# Nanobody edits against HypA

The target is the hydrogenase maturation factor HypA.

Target sequence: MHEVSIMESTMNIISEKARENDLKVISKITIKIGELSGVMPDALTFAFNSLSRGTIAEGAEFLIERVDATAMCDECGIIFEIDHFNKLCPKCNKFSANILSGYELYVNTIEGE

Starting nanobody, numbered sequentially along the chain: QVQLQESGGGLVQAGSSLRLACAATGSISSFDSIGWYRQAPGKQRGMVAIILNDGRTGYADSVKGRFTISRDNAKNTVYLQMNSLKPEDTATYYCHAAKGGGGGIIGERYDYWGQGTQVTVSS

Predicted starting complex, target first:
């Protein structure tokens, strides 16, 4: 995962959202990052500080909210927590391919004036 | 603009049934998922039931067999039928819908939450 490239795309999304909401300055940005995304929060924050300079987002509070990974069992239909190492359904002990959360990578909110 | 409005909560005795409804102002068929979460005092909000855009459903283990999620696209409404209610089911129940996002490439995602409806189950 290349966090600078992710941040380049993020800045485009932020600019578009700011234009849609008639924002002239951005004071706060919240990003949702899933446990399974492979994105390193510190590297993403560093990229934000570098790429936001000279933009309406310069100096904005940049917050990362983590999202727990969950799956749905195809056999018994239960929802359960997973991680990189354990994706087996706790009731039927089978691998589930239906991941409900954990791969999130998106701009949740922006605030500004 | 999508808004979600829950209804059907209340105070009931253990063993009773309730049916929650979540009415949406936008088309529910456009979401990747729609479902129900609940939060009891002092607990984190947890997923209870979900219905995917292809119709598959999933449930928390604690409610499987007692709760049923369904949707009526004509009424733009998702239901949670809650049978055999227990005091442990006492919580604020929130409707949630999600569209977009994820996959290791930054994208736009929309999460919509209702205001919540209280369900209280007395012993």
């Amino acid at each position: 995962m290349h966090e600078v490239s992710i941040m380049e795309s993020t800045m485009n999304i932020i600019s578009e959202k700011a234009r849609e909401n008639d924002l002239k300055v951005i004071s706060k940005i919240t990003i949702k990052i899933g446990e399974l995304s492979g994105v390193m929060p510190d590297a993403l924050t560093f990229a934000f500080n570098s790429l936001s300079r000279g933009t309406i987002a310069e100096g904005a509070e940049f917050l990362i909210e983590r999202v727990d990974a969950t799956a749905m069992c195809d056999e018994c239909g239960i929802i359960f927590e997973i991680d990189h190492f354990n994706k087996l359904c706790p009731k039927c002990n089978k691998f589930s391919a239906n991941i409900l959360s954990g791969y999130e990578l998106y701009v949740n909110t922006i605030e500004g004036e | 603009q999508v808004q979600l409005q829950e209804s059907g909560g209340g105070l009931v005795q253990a063993g009773s049934s309730l049916r929650l409804a979540c009415a949406a102002t936008g088309s529910i068929s456009s979401f990747d998922s729609i479902g129900w979460y609940r939060q009891a005092p002092g607990k984190q909000r947890g997923m209870v039931a979900i219905i995917l855009n292809d119709g598959r459903t999933g449930y928390a283990d604690s409610v499987k067999g007692r709760f049923t999620i369904s949707r009526d696209n004509a009424k733009n409404t998702v239901y949670l039928q809650m049978n055999s209610l227990k005091p442990e089911d006492t919580a604020t129940y929130y409707c949630h819908a999600a569209k977009g996002g994820g996959g290791g490439i930054i994208g736009e995602r929309y999460d919509y939450w209702g205001q919540g409806t209280q369900v209280t189950v007395s012993s």

All structures and binding effects here are computed from modelled interfaces, not measured.

## CDR2 and the middle of CDR3

Engineered into the starting nanobody, which is the first reference, Gly58Arg loosens predicted binding. Gly58, in CDR2, only grazes the target's Met72, Gly77 and Ile79. The mutant cannot be placed on HypA with confidence, so its contacts are unknown, but a long, charged side chain may find no room where glycine sits.

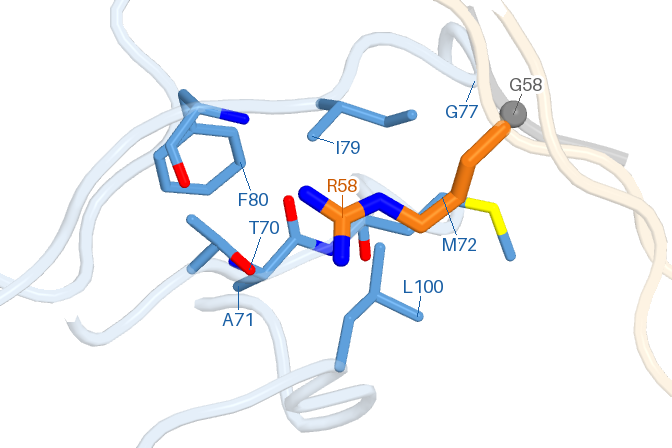
Gly58Arg laid onto the reference pose, with the old residue gray, the new one orange and target residues, including Met72, Gly77 and Ile79, blue. In every panel, a dashed line is a polar contact in that particular model; the text goes by what most predictions agree on, which may be fewer bonds.

When introduced into the reference, Ile106Val impairs predicted binding. Ile106, in CDR3, nestles between the target's helix residues Ser9, Thr10 and Ile13 and its strand residues Leu105 and Tyr106. The mutant has no reliable pose, though valine, one carbon smaller, plausibly fills this largely hydrophobic site less well.

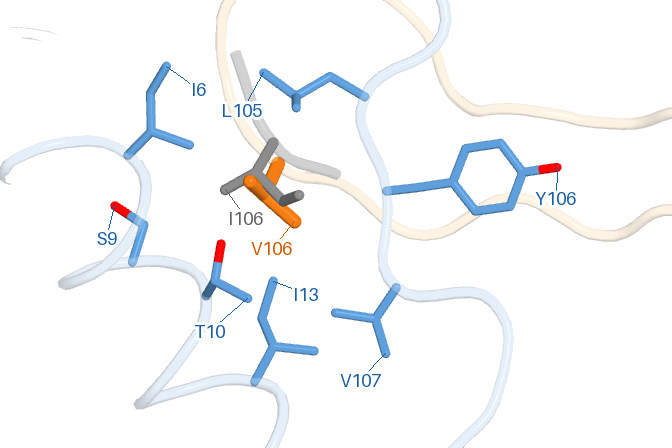
Ile106Val among the target's Ser9, Thr10, Ile13, Leu105 and Tyr106.

With Gly58Leu and Tyr59Phe, the nanobody's modelled grip is far looser than before. In the reference, the backbone of Tyr59 hydrogen-bonds to the backbone of the target's Gly77 and Ile79. Phenylalanine could make the same bonds, so crowding by Leu58 is the likelier cause, but the edits come together and the mutant's placement is uncertain.

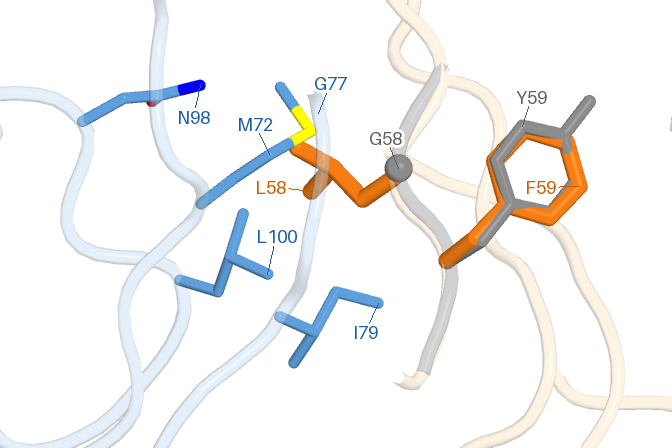
Gly58Leu and Tyr59Phe laid onto the reference pose, near the target's Met72, Gly77 and Ile79.

With Arg56Val, Gly58Ala, Ile105Pro and Arg109Gly, the complex is predicted to form far less readily. The binder gives up Arg56, which forms a salt bridge with the target's Asp74, and Arg109, which rests against the target's Tyr106. Gly58 and Ile105 make only light contact to begin with. No dependable pose emerges, and the loss cannot be assigned to one edit.

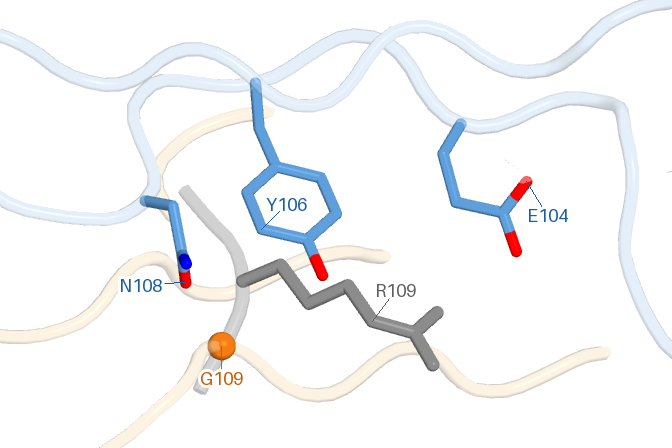
Arg109Gly beside the target's Glu104, Tyr106 and Asn108.

Built into the reference together, Gly103Arg and Arg109Phe loosen predicted binding. The binder's Gly103 only brushes the target's Tyr103, while Arg109 lies against the target's Tyr106. Phenylalanine could in principle also pack against that ring, but the mutant's pose is too uncertain to show whether it does or which edit is costly.

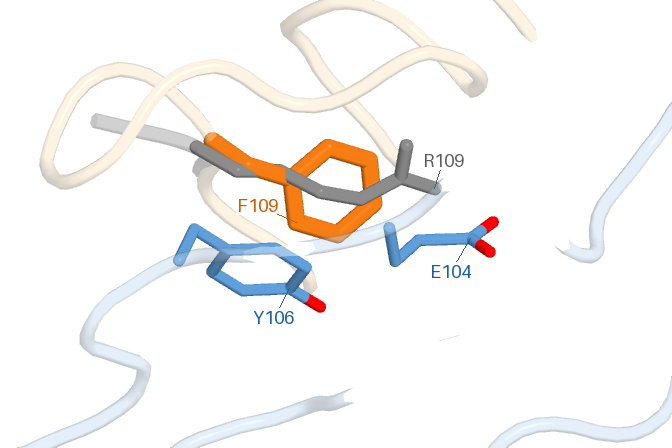
Arg109Phe with the target's Glu104 and Tyr106.

Introduced as a set, Ile50Val, Arg56Asn, Thr57Met and Ile106Asp impair computed binding. In the reference, Ile50 contacts the target's Ile79 and Leu100, and Thr57 skims its Met72 and Gly77. Asn56 lacks the charge that pairs with the target's Asp74, and Asp106 would bring a charge into a mostly nonpolar site. Either could explain the result, though there is no trustworthy pose to check.

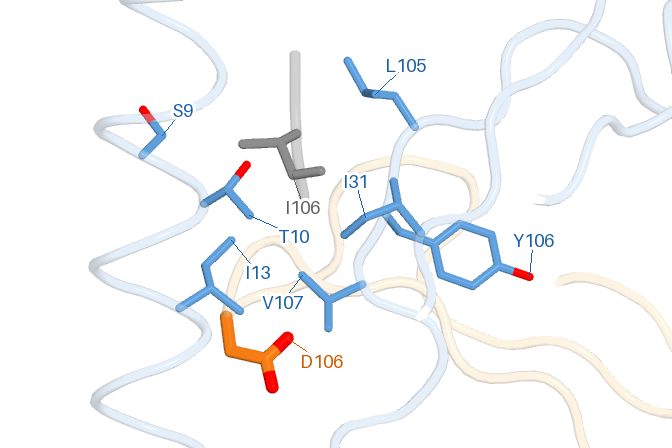
Ile106Asp laid onto the reference pose, among the target's Thr10, Ile13, Ile31 and Leu105.

The predicted grip of the mutant carrying Gly103Tyr, Ile106Thr, Tyr110Asp and Asp111Leu is looser than before. Threonine is smaller and more polar than Ile106, and a leucine side chain cannot replace the hydrogen bond from Asp111 to the target's Tyr106. The binder's Gly103 and Tyr110 make only glancing contacts. The mutant's placement is unresolved, as is each edit's share, and the starting nanobody remains the reference.

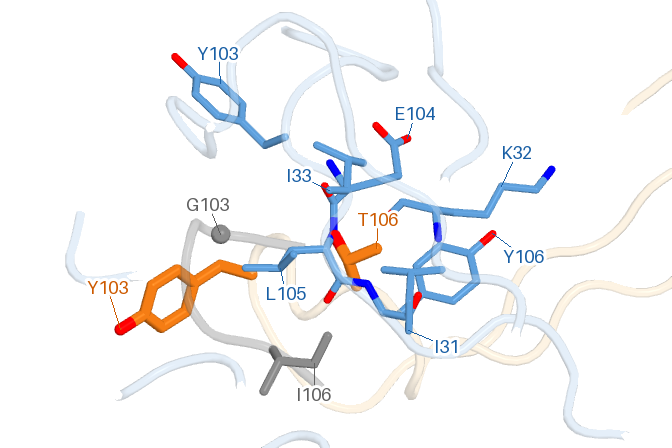
Ile106Thr and Gly103Tyr laid onto the reference pose, near the target's Ile31, Tyr103, Leu105 and Tyr106.

## CDR3 along the target's strand and helix

With Ala98Lys, the complex is predicted to form more readily. Ala98, at the base of CDR3, has no consistent contact with HypA. Lysine reaches far enough to form a salt bridge with the target's Glu104 and a hydrogen bond to the backbone of its Leu100.

Contacts change further along CDR3 too. The binder's Gly107 and Arg109 gain backbone hydrogen bonds with the target's Val107, and Glu108 gains a salt bridge with the target's Lys17, although Ile106 loses contact with the target's Ile13. Anchoring the base of the loop may help the rest pair with the target's strand. This mutant becomes the reference.

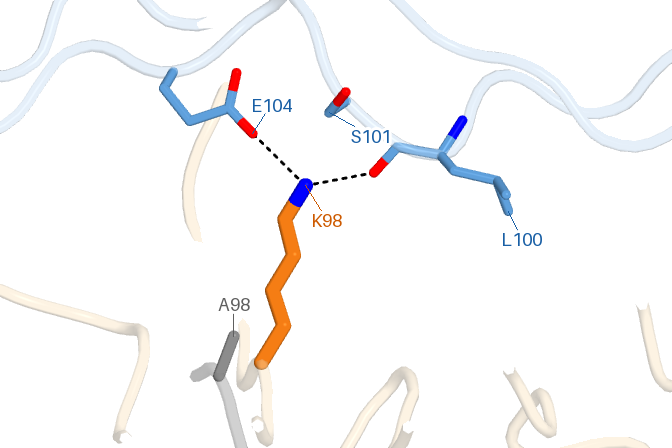
Ala98Lys with the target's Leu100, Ser101 and Glu104.

Engineered into this new reference, Thr57Lys, Ile105Val, Gly107Thr and Asp111Glu greatly tighten predicted binding. The binder's residues 57 and 105 still make only slight contact, and Thr107 keeps glycine's backbone bonds to the target's Leu105 and Val107. Glu111 retains the hydrogen bond to the target's Tyr106 and now also lies against that residue, but comes close to the like charge of the target's Glu104. These modest changes do not explain so large a gain, and no edit can be singled out. All four are carried forward.

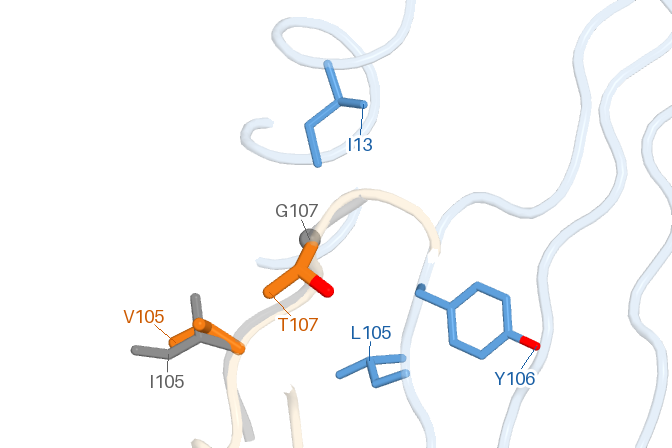
Gly107Thr and Ile105Val beside the target's Ile13, Leu105 and Tyr106.

When introduced together, Gly58Ala and Lys98Gln severely impair predicted binding. Neutral glutamine cannot keep the salt bridge from Lys98 to the target's Glu104, and alanine adds a methyl group where CDR2 passes the target's Met72, Gly77 and Ile79. Either or both may matter, and the mutant settles into no convincing pose.

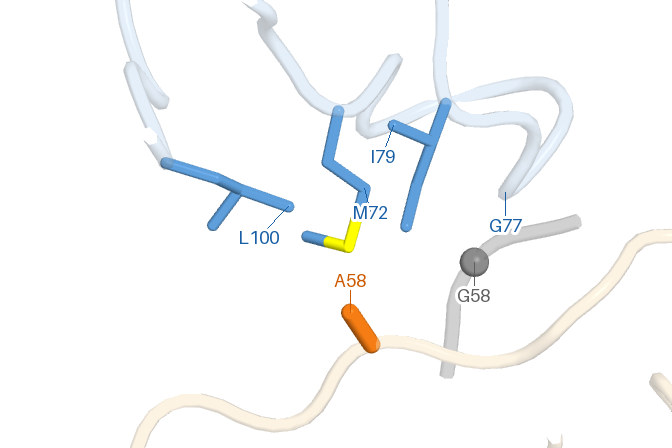
Gly58Ala near the target's Met72, Gly77, Ile79 and Leu100.

The Glu108Arg mutant's modelled grip is far looser than the reference's. Glu108 lies along Lys17 of the target's helix and forms a salt bridge with it. Arginine instead contacts the target's Ile13 and pairs with its Glu16 and Glu20. The new salt bridges do not compensate, perhaps because the pairing with Lys17 holds CDR3 in a more favorable position.

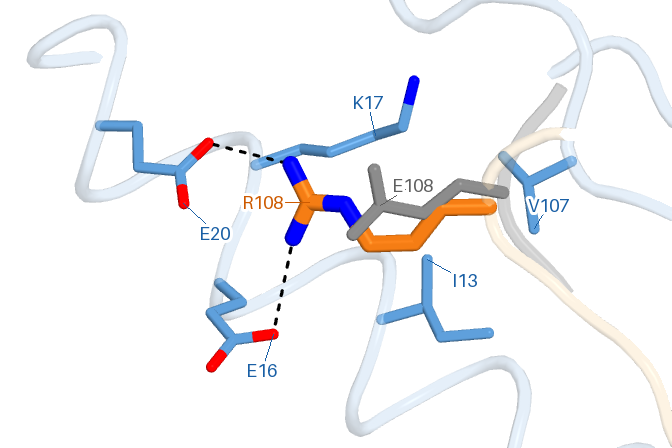
Glu108Arg with the target's Ile13, Glu16, Lys17 and Glu20.

## The hydrophobic pocket and the CDR2 backbone

With Tyr59Arg and Ile106Phe, the complex is expected to form far less readily. In the current reference, Ile106 fills a pocket lined by the target's Ile6, Ser9, Thr10, Ile13, Ile31, Leu105, Tyr106 and Val107. Phenylalanine loses touch with Ser9, Ile31 and Val107, and the binder's neighboring Thr107 loses its backbone bonds to the target's strand, which suggests that the ring pushes the loop outward.

Arg59 keeps tyrosine's backbone bonds, but cannot be cleared of a role. Elsewhere, the binder's Lys64 leaves the target's Ile78, and Glu111 gains a salt bridge with the target's Lys32.

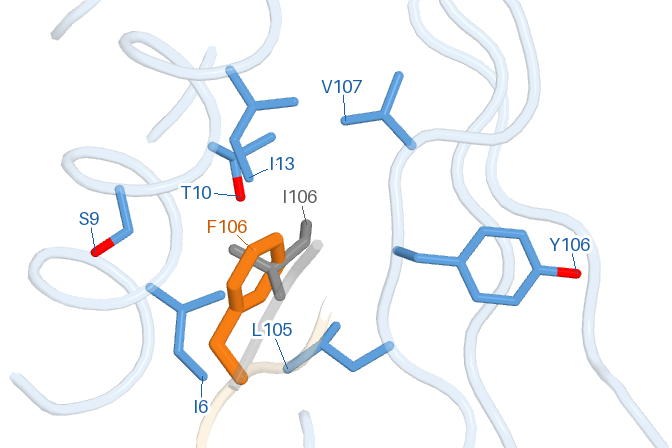
Ile106Phe among the target's Ile6, Thr10, Ile13, Leu105 and Tyr106.

Placed in the reference on its own, Ile106Pro greatly loosens predicted binding. Within the target's pocket, proline reaches only Ile6, Ser9 and Leu105. The binder's Glu108 also ends up near the like-charged Glu20 of the target, and Lys64 again loses the target's Ile78. Proline is nonpolar, but its compact ring seems unable to fill the space as isoleucine does.

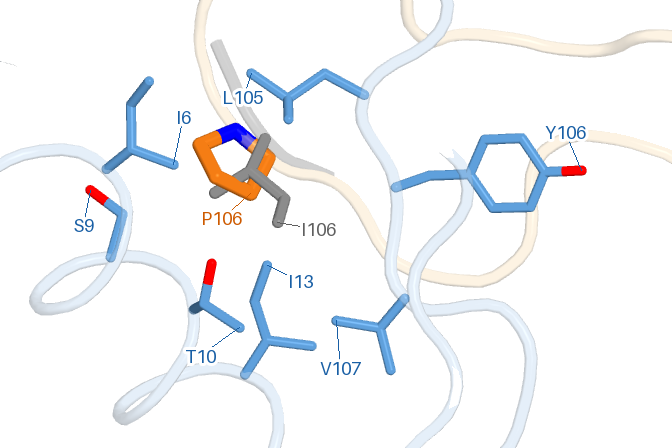
Ile106Pro with the target's Ile6, Ser9, Ile13 and Leu105.

When introduced into the reference, Tyr59Leu has essentially no effect on predicted binding. Leucine makes the same backbone hydrogen bonds with the target's Gly77 and Ile79. Because this contact runs through the main chain, the aromatic ring appears dispensable. The edit is not carried forward.

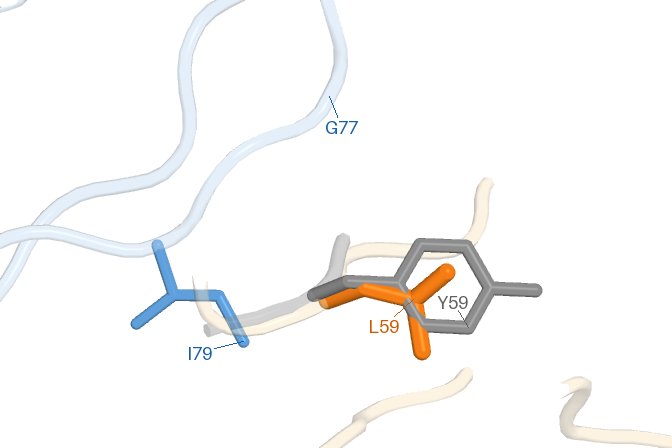
Tyr59Leu beside the target's Gly77 and Ile79.

## Around the target's Leu100 to Tyr106

The Lys98Leu mutant's computed grip is far looser than before. Leucine has no amino group to pair with the target's Glu104 or to hydrogen-bond to the backbone of its Leu100, and the mutant cannot be positioned reliably. Together with the alanine and glutamine results, this points to a need for a long, positively charged side chain.

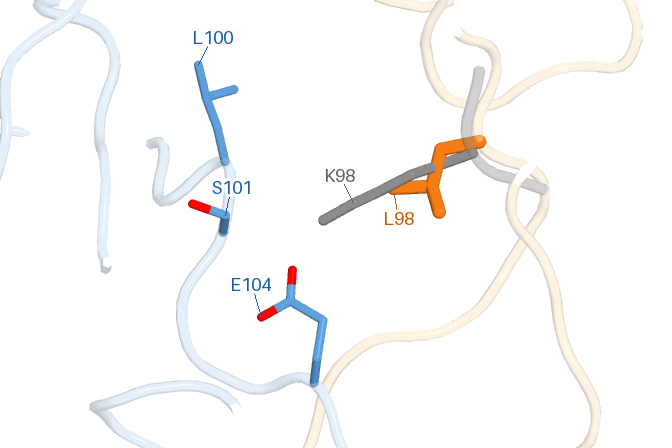
Lys98Leu near the target's Leu100, Ser101 and Glu104.

With Leu52Trp and Tyr110Phe, the complex is predicted to form far less readily. In the reference, Leu52 of CDR2 sits against the target's Met72, and Tyr110 against its Glu104 and Tyr106. Tryptophan adds considerable bulk whereas phenylalanine removes only a hydroxyl, so crowding at position 52 is a reasonable guess. With paired edits and an uncertain pose, it remains a guess.

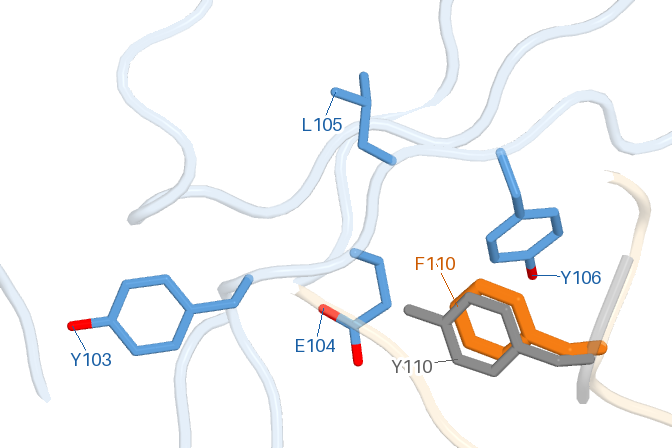
Tyr110Phe with the target's Tyr103, Glu104, Leu105 and Tyr106.

Engineered into the reference, Val105Thr leaves predicted binding about the same. Valine only brushes the target's Leu105, and the similarly shaped threonine brushes both that residue and the target's Ser9. Such a peripheral position seems to accept a hydroxyl at little cost. The reference keeps Val105.

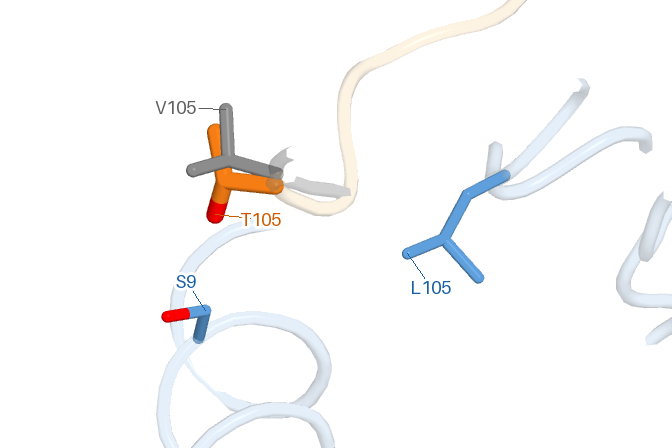
Val105Thr near the target's Ser9 and Leu105.

Introduced together, Ile50Val and Tyr110Ile improve predicted binding. Val50 keeps isoleucine's contact with the target's Leu100. Ile110 stays against the target's Tyr106 but no longer against its Glu104, which the binder's Lys98 now lies along as well as pairing with its charge. Removing the ring may give the lysine more room, although neither edit is tested alone. Both are kept.

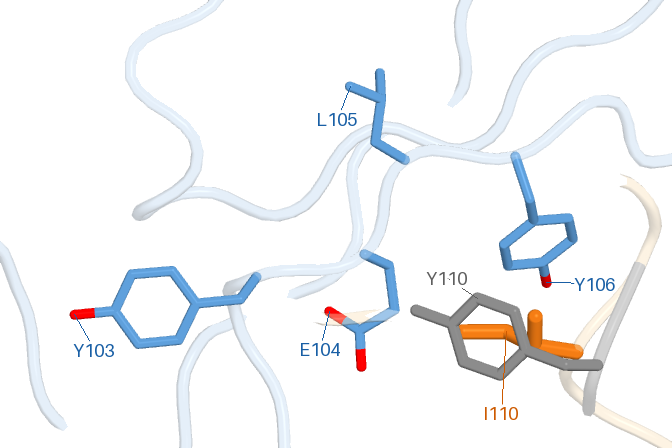
Tyr110Ile beside the target's Tyr103, Glu104, Leu105 and Tyr106.

## The whole interface

This last mutant is the best design overall, with far better predicted binding than the starting nanobody. It carries Ile50Val, Thr57Lys, Ala98Lys, Ile105Val, Gly107Thr, Tyr110Ile and Asp111Glu.

Final sequence: QVQLQESGGGLVQAGSSLRLACAATGSISSFDSIGWYRQAPGKQRGMVAVILNDGRKGYADSVKGRFTISRDNAKNTVYLQMNSLKPEDTATYYCHAKKGGGGGVITERIEYWGQGTQVTVSS

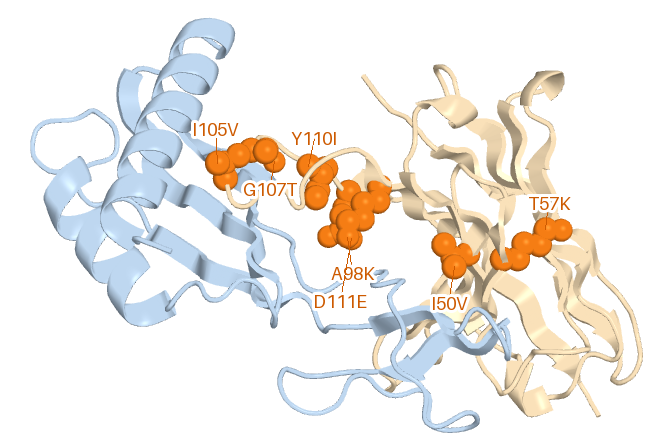
The final complex, with HypA pale blue, the nanobody pale orange and the side chains that differ from the start as orange spheres.

The predictions favor a CDR3 that pairs with the target's strand, through the backbone of binder residues 107 and 109, and is held there by well-matched side chains. Isoleucine at 106 suits the pocket between the target's helix and strand. Lysine at 98 reaches the target's Glu104 and the backbone of its Leu100, and glutamate at 108 complements its Lys17. The binder's Arg109, Ile110 and Glu111 gather around the target's Tyr106, and position 110 need not be aromatic.

In CDR2, the favored designs pair the backbone of residue 59 with the target's Gly77 and Ile79 and keep glycine at 58. They have medium or small aliphatic side chains at 50 and 52, against the target's Leu100 and Met72, and arginine at 56 for its Asp74. The framework's Met47, Asp61 and Lys64 also contact HypA but are untested. Leucine at 59 and threonine at 105 are tolerated.

The predictions argue against removing the binder's charge at 98, reversing it at 108, or shortening Ile106. Every mutant with a polar or aromatic residue at 106, a side chain at 58 or tryptophan at 52 also fares worse, although among these only Gly58Arg is tested alone.